# A nanobody against 4a-hydroxytetrahydrobiopterin dehydratase

The target is 4a-hydroxytetrahydrobiopterin dehydratase from Paraperlucidibaca, possibly just one domain of the protein.

Target sequence: MNTLWPQWQTRDDGLHIAMGFANFDAVQGFVTELMAWAQRNDHHPEVSFGYAQATVRWFSHDAGAITERDQRAARATQQLMTTWGATVS

Starting nanobody: QVQLVESGGGLVQVGGSLRLSCVVSGSIGDVYIMGWYRQAPGKRREMVADILDAELINYAGSVKGRFTISRDNAKKTSYLQMNNVKPEDTGVYYCRLSNGGLYWGQGTQVTVSS

The starting design, a 114-residue VHH, has no reliably predicted position on the target, so none of its contacts can be trusted. Nothing here is measured in a lab: every structure is computed, and every effect is judged from how a model rates the interface.

Residues are numbered sequentially along each chain, not by an antibody scheme. Swaps are always in the nanobody, and each mutant is made from, and compared with, the best design so far.

## The three CDR loops

What does I33A do, shortening a CDR1 side chain that has no established target contact?

Result: Predicted binding is reduced, and the starting design stays. The mutant has no dependable pose either, so contacts cannot explain the drop.

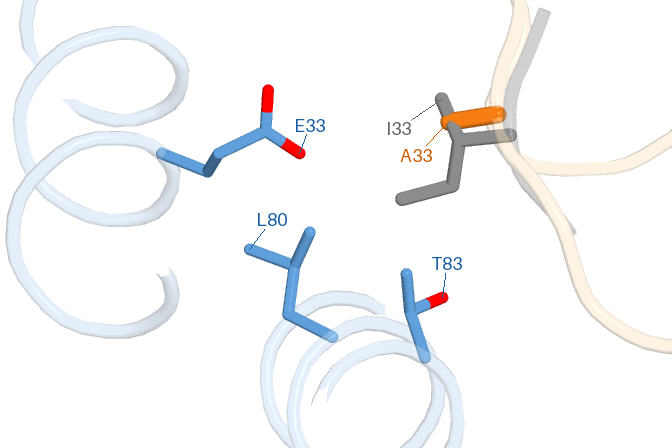
I33A with target E33, L80 and T83; in the close-ups, old side chains are gray, new ones orange and target residues blue. Only one of the repeated predictions is pictured each time, with dashes for its possible hydrogen bonds; the discussion ignores those that don't recur across predictions.

How does S98I + G100A + G101P fare? All three are CDR3 positions with no known partners on the target.

Result: The swaps reduce predicted binding and are dropped. The pose remains uncertain. Replacing glycines, especially with proline, restricts a loop's shapes, but no one swap can be blamed.

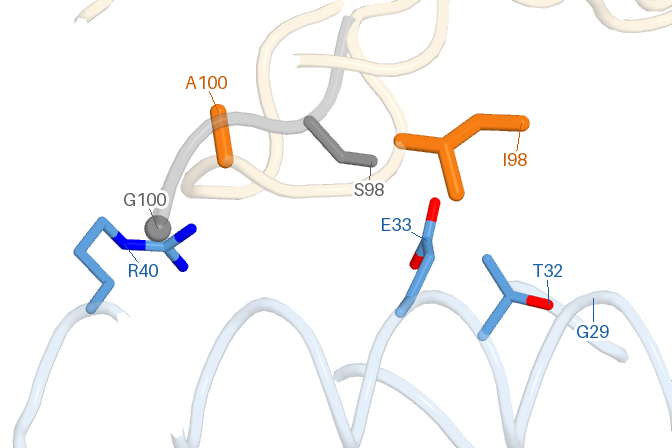
S98I and G100A with target G29, T32, E33 and R40, the old binder laid onto the new pose.

What follows from D53N + S98D, which removes a negative charge from CDR2 and adds one to CDR3? Neither old residue has a reliable contact.

Result: Predicted binding is again reduced, so the starting design remains. With no settled pose, the cause is unclear.

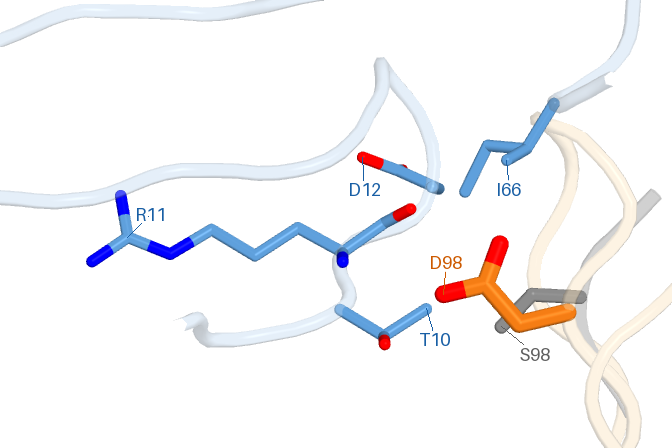
S98D with target T10, R11, D12 and I66, the old binder laid onto the new pose.

What happens with G100M, which puts a long, flexible side chain on a CDR3 glycine with no defined contact?

Result: Predicted binding is improved, and this mutant becomes the best design so far. The nanobody now has a credible pose. M100 forms a backbone-to-backbone hydrogen bond with target T83 and lies against target W84 and G85. That hydrogen bond needs no particular side chain, so methionine may help by adding packing or by making the loop less floppy.

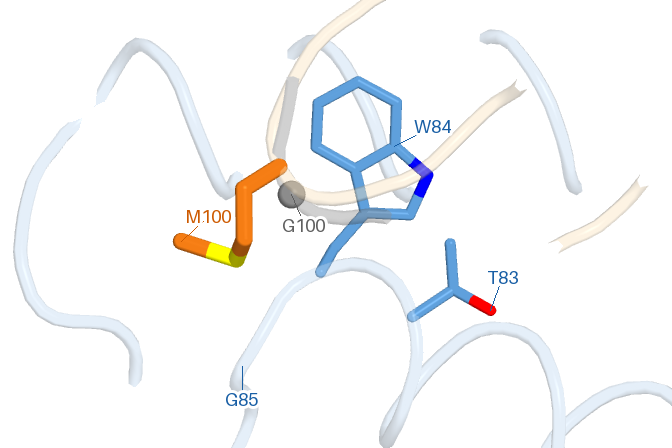
G100M with target T83, W84 and G85.

## CDR2 and CDR3

In CDR2, L56 rests against R72, R75 and A76 on a target helix. What does L56F do?

Result: Predicted binding is sharply reduced, and leucine stays. The model can no longer place the nanobody with confidence. The rigid ring may not fit with its neighbours as they stand.

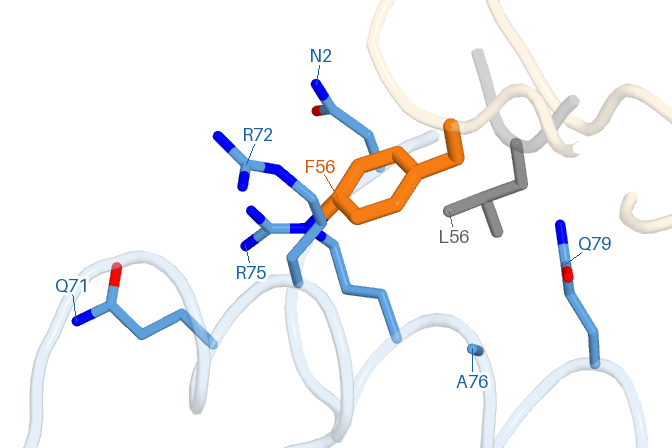
L56F with target N2, Q71, R72, R75, A76 and Q79.

S98 in CDR3 donates a hydrogen bond to target E33. How does S98Y compare?

Result: The swap greatly reduces predicted binding and is discarded. No reliable pose survives. Tyrosine keeps a hydroxyl but holds it much farther out on a bulky ring, which probably cannot reproduce serine's short link to E33.

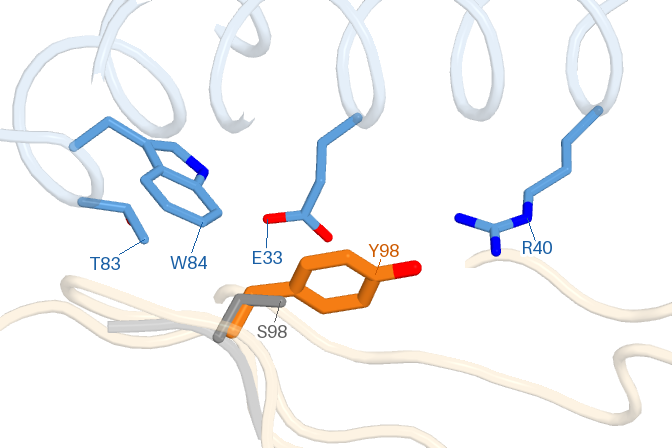
S98Y with target E33, R40, T83 and W84, the mutant laid onto the earlier design's pose.

L52 in CDR2 sits against target W37, A76 and Q79. What is the effect of L52T?

Result: Predicted binding is heavily reduced, so L52 remains. The pose becomes uncertain. Threonine is shorter and more polar, and likely covers this largely nonpolar patch poorly.

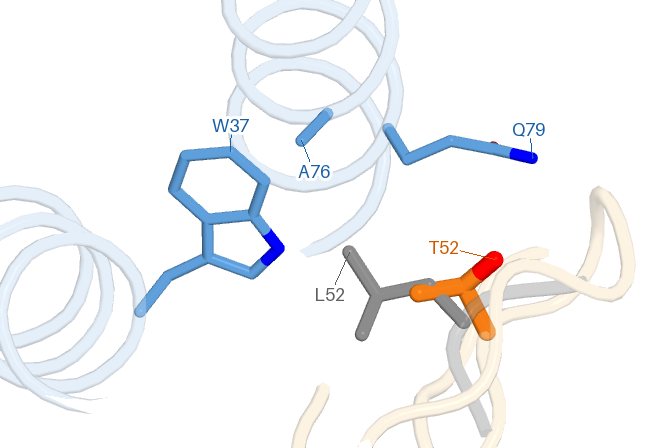
L52T with target W37, A76 and Q79, the mutant laid onto the earlier design's pose.

R96 in CDR3 forms a salt bridge with target E33, while lying near the like charge of target R40. What about R96K?

Result: Predicted binding is essentially unchanged, and the best design so far keeps arginine. Lysine has the same salt bridge and the same unfavorable neighbour, suggesting that either positive side chain can do this job.

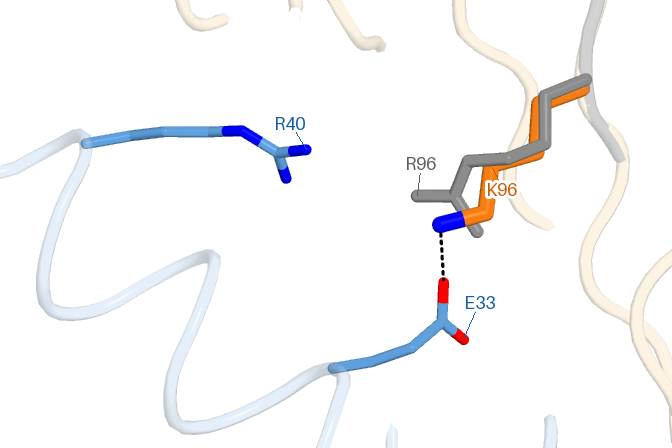
R96K with target E33 and R40.

N99 only grazes target T83, while M100 has its backbone bond to T83 and packs against target W84 and G85. How does N99L + M100R turn out?

Result: The pair improves predicted binding, and both swaps are carried forward. L99 still only grazes T83. R100 keeps the backbone bond but lacks methionine's packing. These contacts do not explain the gain, and neither swap can be credited alone.

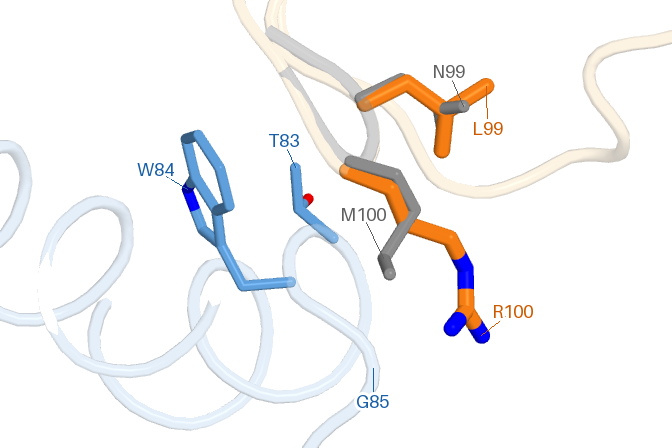
M100R and N99L with target T83, W84 and G85.

## CDR1, CDR2 and their neighbours

What does V31I + L52F + L56F do? On the target, V31 touches T82, L52 now touches W37 and A76, and L56 touches R72, R75 and A76.

Result: Predicted binding is improved, and all three swaps are kept. I31 still meets T82. F52 lies against target W37, Q79 and L80, while F56 adds W37 and Q79 to leucine's partners. Nanobody E55 gains a salt bridge with target R75 but loses its backbone hydrogen bond to R72. Nanobody I33 also leaves target L80, and nanobody Y37 loses a hydrogen bond to target R40.

L56F alone was strongly unfavorable, so its effect evidently depends on the surrounding residues. The two rings may fit together around target W37, although the contributions of the three swaps cannot be separated here.

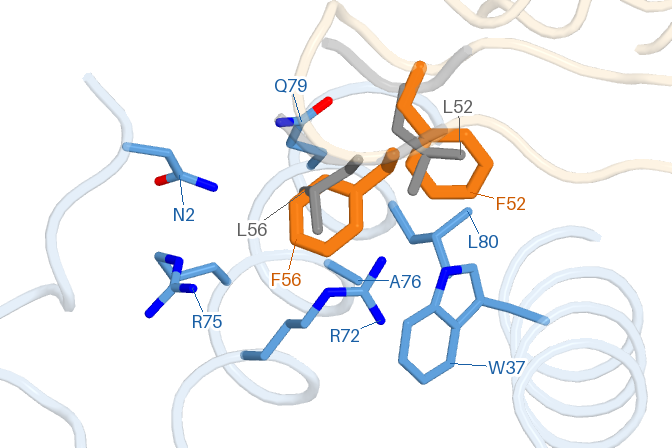
L56F and L52F with target N2, W37, R72, R75, A76, Q79 and L80.

D53 hydrogen-bonds to target Q79, R100 bonds through its backbone to target T83, and G101 brushes target W84. What comes of D53A + R100N + G101D?

Result: Predicted binding is much reduced, and none of the swaps is retained. A53 has no consistent target contact. N100 keeps the backbone bond and adds a hydrogen bond to the backbone of target G85, while D101 only brushes W84. Losing the link to Q79 may be costly, as may the added negative charge in CDR3, but the swaps are not tested separately.

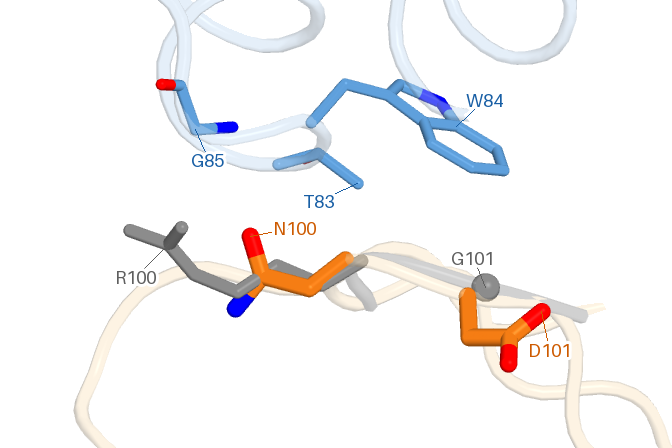
R100N and G101D with target T83, W84 and G85.

I31 in CDR1 leans on target T82. How does I31Y fare?

Result: This swap reduces predicted binding, so isoleucine stays. Y31 still touches T82 and even gains a backbone hydrogen bond to target T83. The contacts leave the drop unexplained, though a compact aliphatic side chain may suit this spot better.

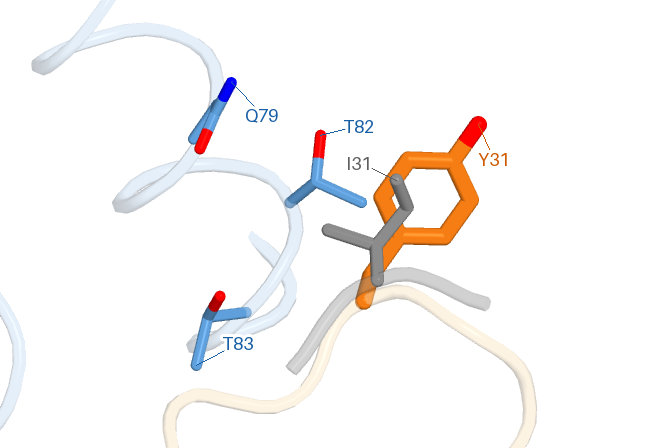
I31Y with target Q79, T82 and T83.

F56 covers target W37, R72, R75, A76 and Q79. What happens on returning to leucine with F56L?

Result: Predicted binding is reduced, and F56 is retained. Leucine reaches only R72, R75 and A76, and the salt bridge from nanobody E55 to R75 disappears. E55 regains its backbone bond to R72, and nanobody I33 and F52 pick up target L80 and A76 respectively, but this apparently does not compensate. With I31 and F52 present, phenylalanine is the favored residue, probably because of its wider reach.

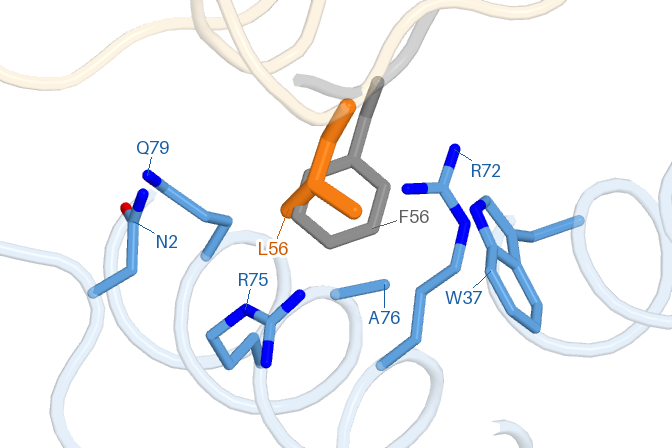
F56L with target N2, W37, R72, R75, A76 and Q79.

## CDR2 and CDR3 side chains

F52 contacts target W37, Q79 and L80, and R96 pairs with target E33. What is the effect of F52I + R96V?

Result: Predicted binding is steeply reduced, and both swaps are set aside. The nanobody loses its dependable pose. Valine cannot form the salt bridge, and isoleucine, branched near the backbone like the threonine tried earlier, may fit position 52 poorly. Either or both could be responsible.

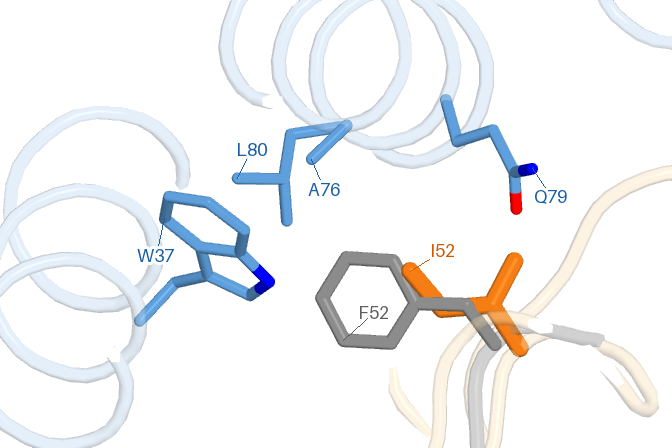
F52I with target W37, A76, Q79 and L80, the mutant laid onto the earlier design's pose.

F56 spans target W37 and the helix face from R72 to Q79, while L99 hardly meets target T83. How does F56E + L99N compare?

Result: The pair strongly reduces predicted binding and is not kept. E56 touches and hydrogen-bonds to W37 and forms a salt bridge with R72, but no longer packs against R72, R75, A76 or Q79. Nanobody E55 loses its salt bridge with R75, while nanobody I33 regains target L80. N99 hardly meets T83 either. The new polar contacts probably cannot replace the ring's broad packing, though L99N may share responsibility.

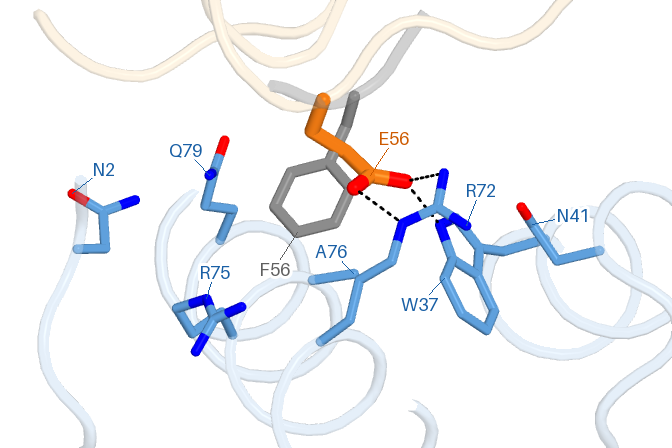
F56E with target N2, W37, N41, R72, R75, A76 and Q79.

L102 in CDR3 lies against target W84. What does L102F do?

Result: Predicted binding is improved, and the swap is kept. F102 contacts both W84 and target E33, and nanobody R100 now packs against W84 too. The larger, flat side chain likely fills the space beside the tryptophan more completely.

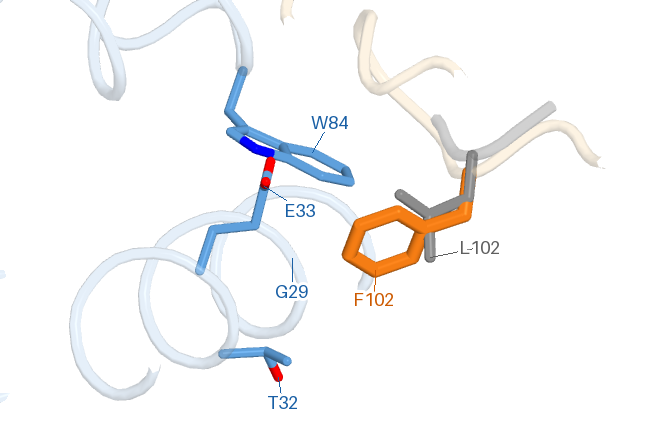
L102F with target G29, T32, E33 and W84.

## The whole interface

The L102F mutant is the best design overall. It carries V31I + L52F + L56F + N99L + G100R + L102F relative to the start. Its predicted binding is greatly improved, and its interface is modelled with confidence.

Final nanobody: QVQLVESGGGLVQVGGSLRLSCVVSGSIGDIYIMGWYRQAPGKRREMVADIFDAEFINYAGSVKGRFTISRDNAKKTSYLQMNNVKPEDTGVYYCRLSLRGFYWGQGTQVTVSS

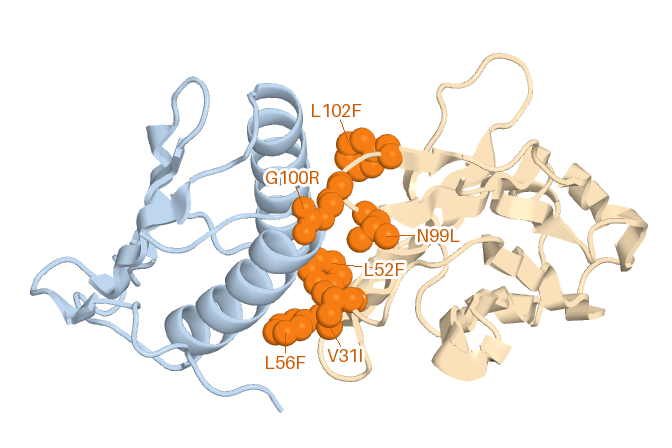
The whole final complex, with the target pale blue, the binder pale orange and side chains that differ from the start as orange spheres.

## What this target wants from a binder

The predictions favor broad nonpolar packing on a mostly helical surface, supported by a few polar links. In CDR2, they favor F52 and F56 together, covering target W37 and the helix face from R72 to L80. Beside them, nanobody D53 hydrogen-bonds to target Q79 and E55 pairs with target R75. Nanobody M47 and N58, never varied, contact target R40, and N58 also bonds to target N41.

In CDR3, the predictions favor arginine or lysine at 96 and a small serine at 98, both facing target E33. Position 100 bonds to target T83 through its backbone, with methionine or arginine in the favored designs, and phenylalanine at 102 is preferred to leucine against target W84. In CDR1, isoleucines at 31 and 33 rest on target T82 and T83.

The predictions disfavor threonine at 52, tyrosine at 31 or 98, alanine at 33, and phenylalanine at 56 without its accompanying swaps. Removing the charge at 53 or 96 and placing glutamate at 56 also look unfavorable, though these appear only in combination with other swaps. An added hydrogen bond or salt bridge does not by itself ensure better predicted binding, particularly when packing is lost to make it.